A tryptophan on a loop is the most distinctive residue of this site on the target, a DUF4440 domain-containing protein. The binder is a nanobody, numbered sequentially rather than by an antibody scheme.

Target: METDNDKLQVLEVTRQLTLLLMIYKNVVEMNKILDPSFTLTHITGYVQSKEEWFSDIESERMKYYSCTEIKASVKIDGDKAIFVGQNLLDAQIWGTRNNWRLQQTMHLEKRNGKWIILKSVATTF

Starting nanobody: DVQLQESGGGLVQAGGSLRLSCAASGSISSFPMMGWWRQAPGKEREFVARIIGGDDTRLADSVKGRFTISIDSAENTLALQMNRLKPEDTAVYYCFALADLVYWGQGTQVTVSS

Predicted complex (target, then binder):
């Protein structure tokens, strides 16, 4: 069914971001699945631009070592989607290494048959 | 457990200045990020400023050029210097610190009269 296929595609792209691309610092491939105006909202509420986030990844002010997915869900509404994932993230964030318990809410839009991530909002769980 | 205590709030006339301080129970140099949020009556909380690593600062556009965020390592405090205050700066100001979780202070009231 079309909605089930869309759900799997959204899961694939969000997991590609969190379970692979971030860990390997592949900002080039990340840029292909992120909107030009993508933002990351941290658990402090600080909204980080894509450019600032990529800079922090490249400089290893943000370095991701592993990610364990606890839960994931997707809601599809036409060409829009909301992904909610709860992850245990082993990462160094601005000088502090921790196992962060993060719920990531991502908003996506389907463009030319591909799902693009518009923003990610992190909270704790 | 991290405890944060704000001080320095009060009533000030438009155009005036206030300096807020936030004392922390542990060494503030150990926090990846500290900062300030504010909440005016009937409004959602609004980001004001954050500092990373003691010297990398960012301020909200609404306060850029008027407010300065800094860390005083000798006093183990975070500071917010607020200059050229406007009535729209009236709010409860909350200190926050990122550690294993986000910790918040109790808030301090700033009231700017016209």
């Amino acid at each position: 069914m079309e909605t089930d296929n869309d759900k799997l595609q959204v899961l694939e792209v969000t997991r590609q971001l969190t379970l692979l691309l971030m860990i390997y610092k592949n900002v080039v491939e990340m840029n292909k699945i992120l909107d030009p105006s993508f933002t990351l909202t941290h658990i402090t509420g600080y909204v980080q631009s894509k450019e600032e986030w990529f800079s922090d990844i490249e400089s290893e002010r943000m370095k991701y070592y592993s990610c364990t997915e606890i839960k994931a869900s997707v809601k599809i509404d036409g060409d829009k989607a909301i992904f909610v994932g709860q992850n245990l993230l082993d990462a160094q964030i601005w000088g502090t290494r921790n196992n962060w318990r993060l719920q990531q809410t991502m908003h996506l839009e389907k463009r030319n048959g591909k799902w693009i991530i518009l923003k990610s909002v992190a909270t704790t769980f | 457990d991290v405890q944060l205590q704000e001080s320095g709030g009060g009533l000030v006339q438009a155009g005036g200045s206030l300096r807020l301080s936030c004392a922390a129970s542990g060494s503030i140099s150990s926090f990846p990020m500290m900062g300030w949020w504010r909440q005016a009556p009937g409004k959602e909380r609004e980001f004001v400023a954050r500092i990373i690593g003691g010297d990398d600062t960012r301020l909200a556009d609404s306060v850029k050029g008027r407010f300065t965020i800094s860390i005083d390592s000798a006093e183990n405090t975070l500071a917010l210097q607020m200059n050229r205050l406007k009535p729209e700066d009236t709010a409860v100001y909350y200190c926050f610190a990122l550690a294993d979780l986000v910790y918040w202070g109790q808030g301090t009231q700033v009231t700017v009269s016209s």

All structures and binding changes here come from a computational model assessing predicted interfaces, not from measurements.

That tryptophan, target W94, initially touches binder P32, M33, I52 and L98. The target's I43/T44 loop meets CDR3, its strand residue Y46 meets M33, F47, R50 and R58, and its E52 and R61 form salt bridges with CDR2. All mutations are in the binder, and each mutant is compared with the reference, meaning the best design so far.

Introducing V102Q sharply decreases predicted affinity. In CDR3, V102 packs against target I43 and T44, whereas the mutant has no reliable pose. A longer, polar side chain probably suits this contact poorly.

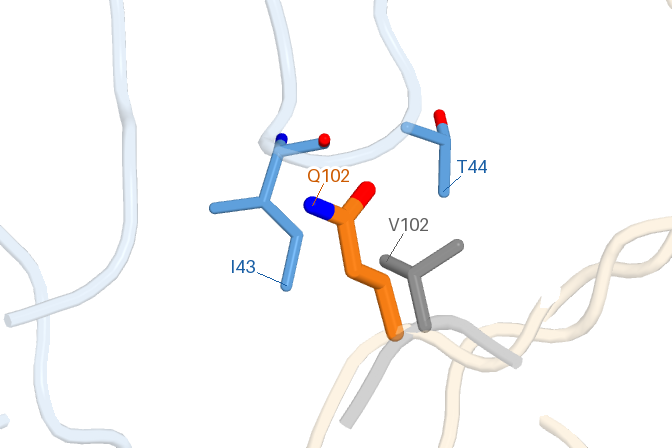
V102Q beside target I43 and T44, with the old side chain gray, the new one orange and target residues blue. In every panel, a dashed line is a polar contact in that particular model; a bond that most other predictions lack is treated as absent in the text.

For V102G, predicted binding deteriorates greatly. The model again cannot place the binder with confidence. Glycine leaves no side chain to meet target I43 and T44 and makes the backbone more flexible, either of which could matter.

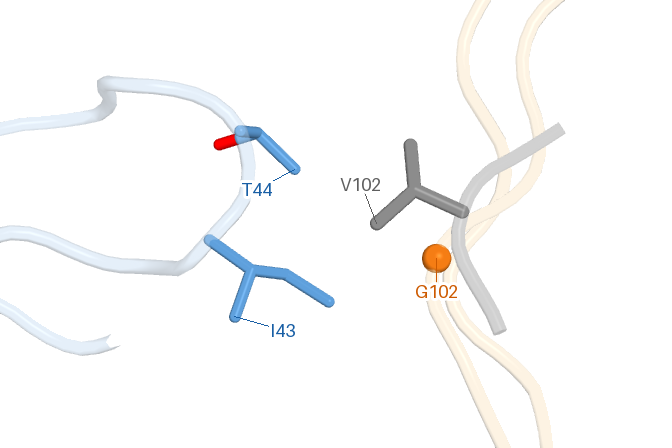
V102G with target I43 and T44.

The modelled grip of D56E/L98V/D100S loosens drastically. In the reference, binder D56 pairs with target R61, L98 lies against I43, T44 and W94, and D100 only grazes N98 and W100. With no dependable pose and three simultaneous changes, the cause is unresolved.

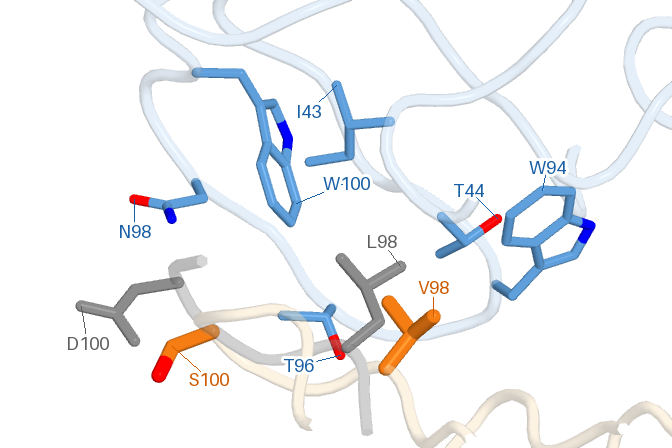
L98V and D100S with target I43, T44, W94, T96, N98 and W100.

With L98I, the nanobody likely ranks far below the reference as a binder. No convincing pose emerges, although isoleucine matches leucine in size and hydrophobicity. It branches closer to the backbone, so I infer that shape matters in the space between target I43, T44 and W94.

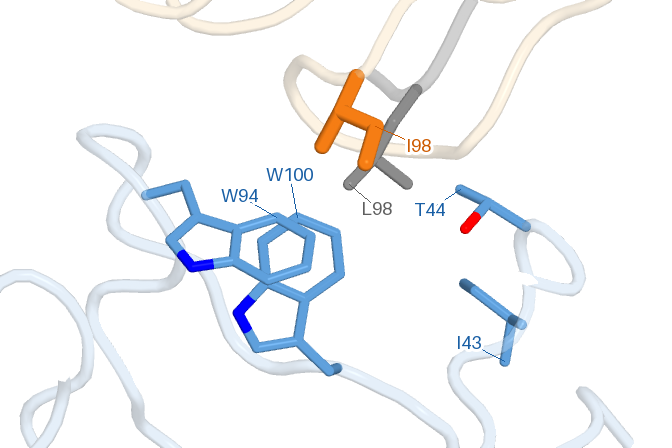
L98I with target I43, T44, W94 and W100.

Introducing F96Q greatly increases predicted affinity. At this CDR3 position, phenylalanine simply rests against target T44, while glutamine keeps that contact and hydrogen-bonds to the T44 backbone. A bulky ring may be an awkward neighbor for this polar stretch of loop, so the gain need not come from the new bond. This mutant becomes the reference.

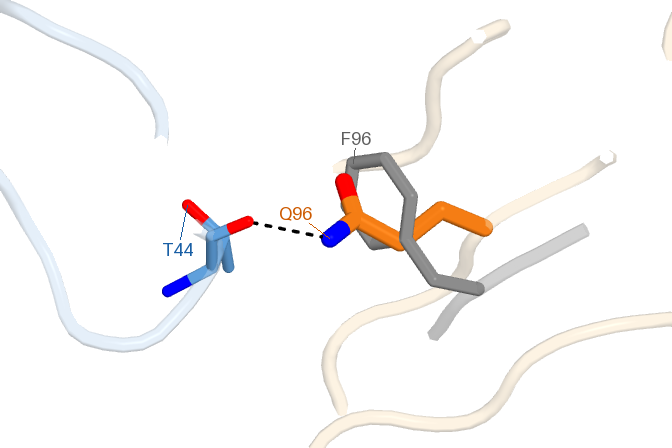
F96Q with target T44.

For R58Y, predicted binding stays about the same. The CDR2 arginine's salt bridge to target E52 gives way to tyrosine packing on target Y46. That looks like an even trade, and R58 stays.

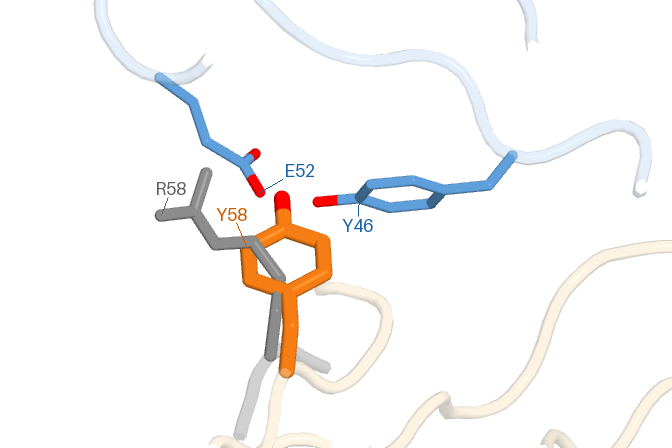
R58Y with target Y46 and E52.

The computed grip of P32I/D56N/L98V loosens severely. The mutations alter the CDR1 proline against target W94 and T96, remove the charge paired with R61, and shorten the leucine against T44 and W94. No trustworthy pose results. L98I makes L98V a suspect, but nothing isolates it.

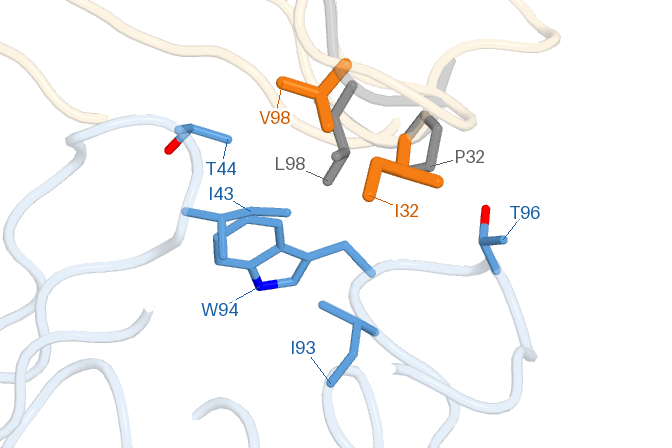
P32I and L98V with target I43, T44, I93, W94 and T96.

With I52D/R58F/Q96V, the nanobody is expected to bind far more weakly than the reference. A charge replaces the hydrophobic contact with target W94, and the side chains that bonded to target E52 and the T44 backbone become nonpolar. The pose is too uncertain to say which change hurts.

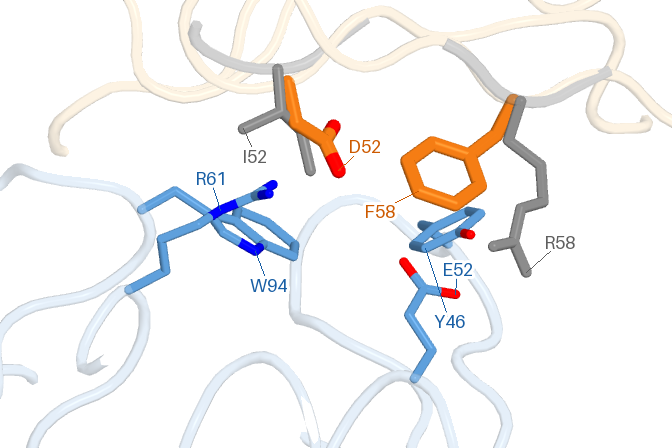
I52D and R58F, laid onto the earlier design's pose, with target Y46, E52, R61 and W94.

Introducing V102A increases predicted affinity. Alanine keeps the contact with target T44 but gives up I43, and neighboring binder L101 now reaches target T124. Given the glutamine and glycine results, a small nonpolar side chain seems to fit here, though those were tried before F96Q. V102A joins the reference.

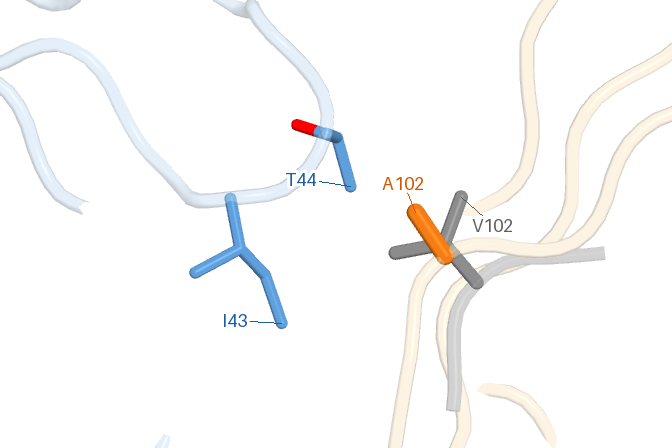
V102A with target I43 and T44.

For the reversion Q96F, predicted binding deteriorates. The hydrogen bond to the target T44 backbone disappears, while the packing remains. Binder A102 gains contact with target I43, and binder W104 with T44, but these evidently do not compensate. Q96 stays.

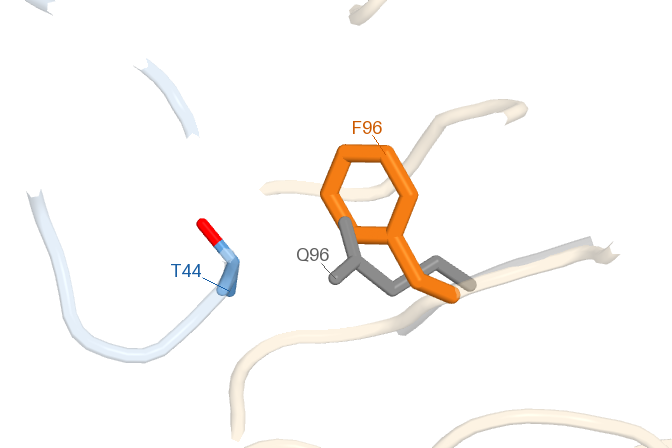
Q96F with target T44.

The modelled grip of M34V/I52L/L101D tightens. In CDR2, L52 keeps the packing on target W94 and adds a backbone hydrogen bond to R61. In CDR3, D101 still touches target T124 and now hydrogen-bonds to it, as a carboxylate readily can with threonine. Position 34 in CDR1 has no consistent target contact before or after. Binder D56 also ends up near target D56, a potentially repulsive pairing. No single mutation can take the credit, and all three enter the reference.

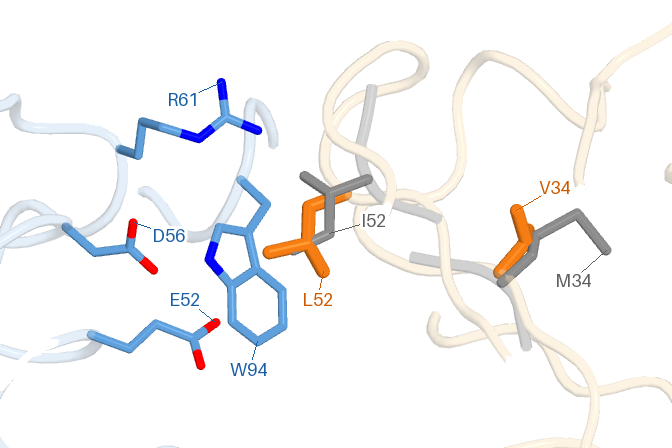
I52L and M34V with target E52, D56, R61 and W94.

With P32T, the nanobody likely ranks far below the reference. Threonine retains the packing on target W94 and T96 and even adds a hydrogen bond to T96. However, binder M33 and R50 both lose target Y46, including R50's hydrogen bond. Proline's rigidity may hold CDR1 in a shape that lets the binder engage both patches together.

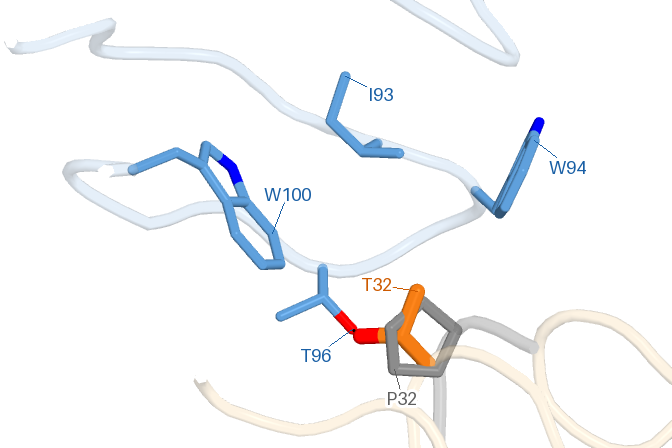
P32T with target I93, W94, T96 and W100.

Introducing P32E sharply decreases predicted affinity. Glutamate touches target G95 in place of W94 and T96, and M33 and R50 again lose Y46. Two different replacements causing the same distant loss support a structural role for the proline.

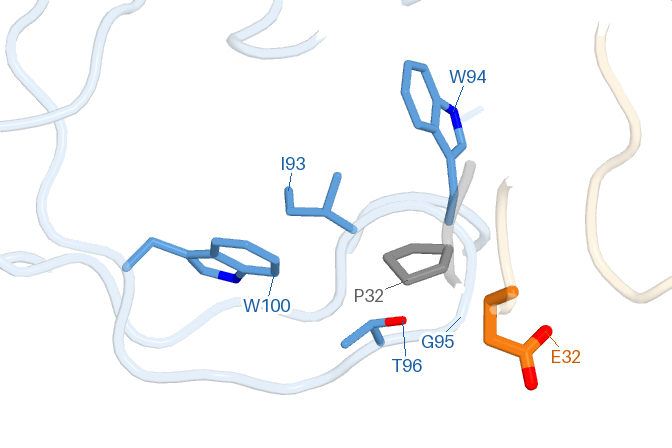
P32E with target I93, W94, G95, T96 and W100.

For Q96F, now on the updated reference, predicted binding deteriorates. As before, the bond to the target T44 backbone goes, while binder A102 picks up I43 and W104 picks up T44. This time framework W37 also loses target Y46. The preference for glutamine over phenylalanine holds in each background tried.

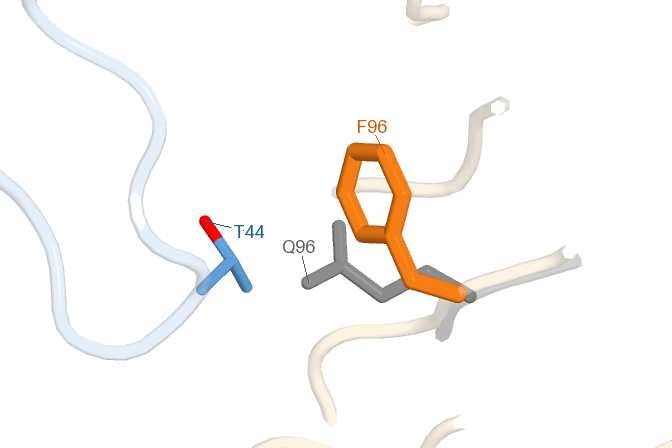
Q96F with target T44.

The computed grip of Q96A neither tightens nor loosens appreciably. Alanine has no lasting target contact, but binder W37 shifts from target G45 to T44, A102 reaches I43, and the two D56 residues separate. The glutamine's hydrogen bond is thus dispensable, perhaps because these adjustments offset its loss. Removing the ring may explain much of the F96Q gain. The reference keeps Q96.

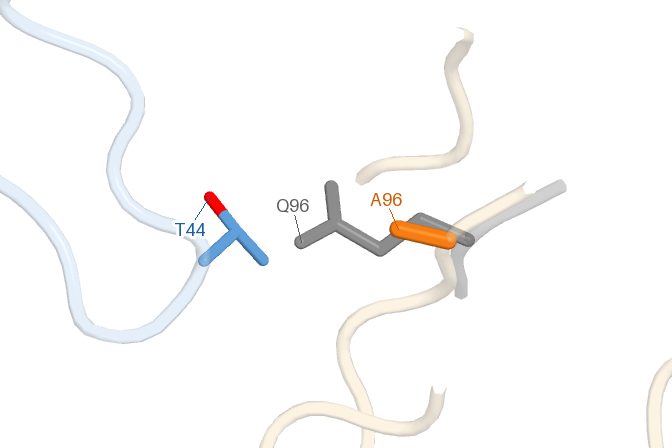
Q96A with target T44.

With S30E/L52I/L98F, the nanobody is expected to bind far more weakly than the reference. F98 keeps leucine's partners and also reaches target I93 and W100, but binder P32 loses T96 and D101 loses its hydrogen bond to T124. I52 packs on target R61 and W94 without the backbone bond, and E30 in CDR1 drops serine's faint contact with T96. The larger ring may push its neighbors out of place, though its effect cannot be separated from the other mutations.

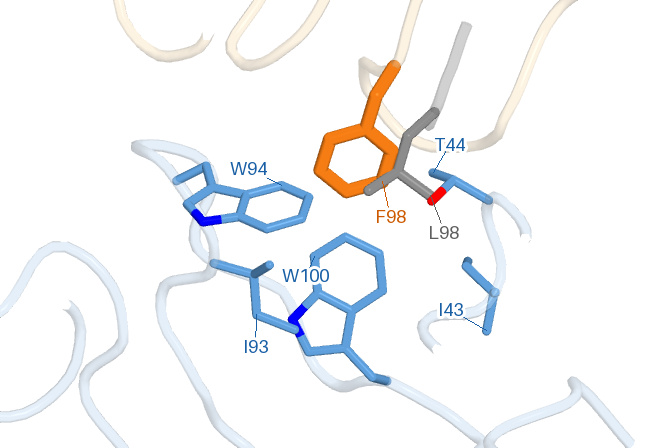
L98F with target I43, T44, I93, W94 and W100.

Introducing D55E leaves predicted affinity essentially unchanged. In CDR2, D55 forms a salt bridge with target R61, while the longer glutamate makes no persistent contact. Binder D56 also pairs with R61 in the reference, which may make this bridge redundant. D55 stays.

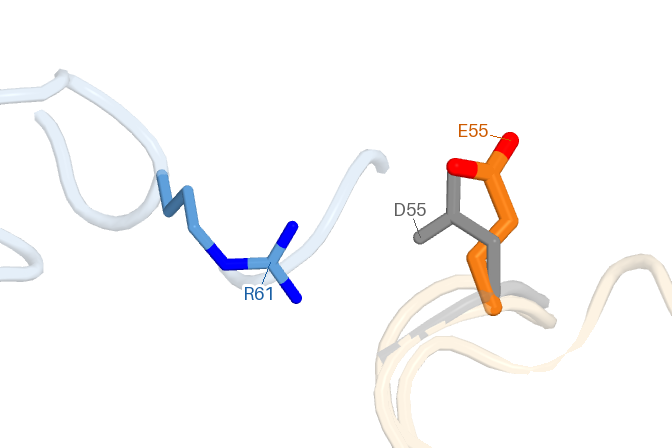
D55E with target R61.

The best design overall is M34V/I52L/F96Q/L101D/V102A, which has a confidently modelled interface and is predicted to bind far better than the start.

Final nanobody: DVQLQESGGGLVQAGGSLRLSCAASGSISSFPMVGWWRQAPGKEREFVARILGGDDTRLADSVKGRFTISIDSAENTLALQMNRLKPEDTAVYYCQALADDAYWGQGTQVTVSS

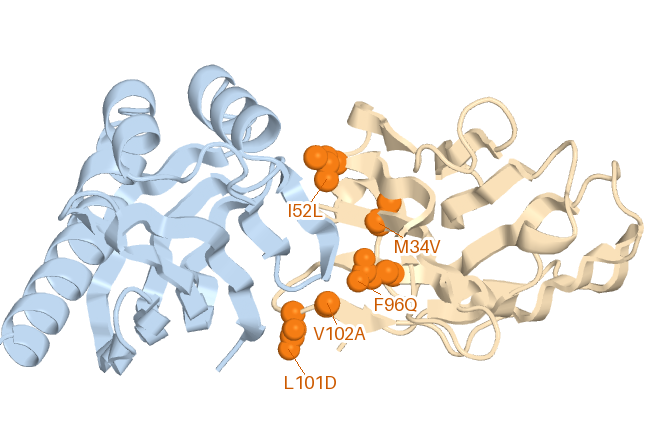
The whole final complex, with the target pale blue, the binder pale orange and side chains that differ from the start as orange spheres.

For this target, the predictions favor a closely fitted hydrophobic surface around W94, supplied by binder P32, M33, L52 and L98. Keep proline at 32 and leucine at 98, since every mutant changing either fares far worse, even when it adds contacts. Beside target T44, they favor glutamine or alanine over phenylalanine at 96, and alanine at 102, where glutamine and glycine are best avoided.

Target Y46 is held by binder M33, W37, F47 and R50, and losing the M33 and R50 contacts accompanies large predicted drops. The polar contacts look more forgiving: arginine or tyrosine serves at 58, and aspartate or glutamate at 55. The favored design also pairs binder D56 with target R61 and D101 with T124, although D101, like L52 and V34, is supported only as part of a combination. Above all, avoid gaining a local contact at the cost of the binder's fit across W94, T44 and Y46.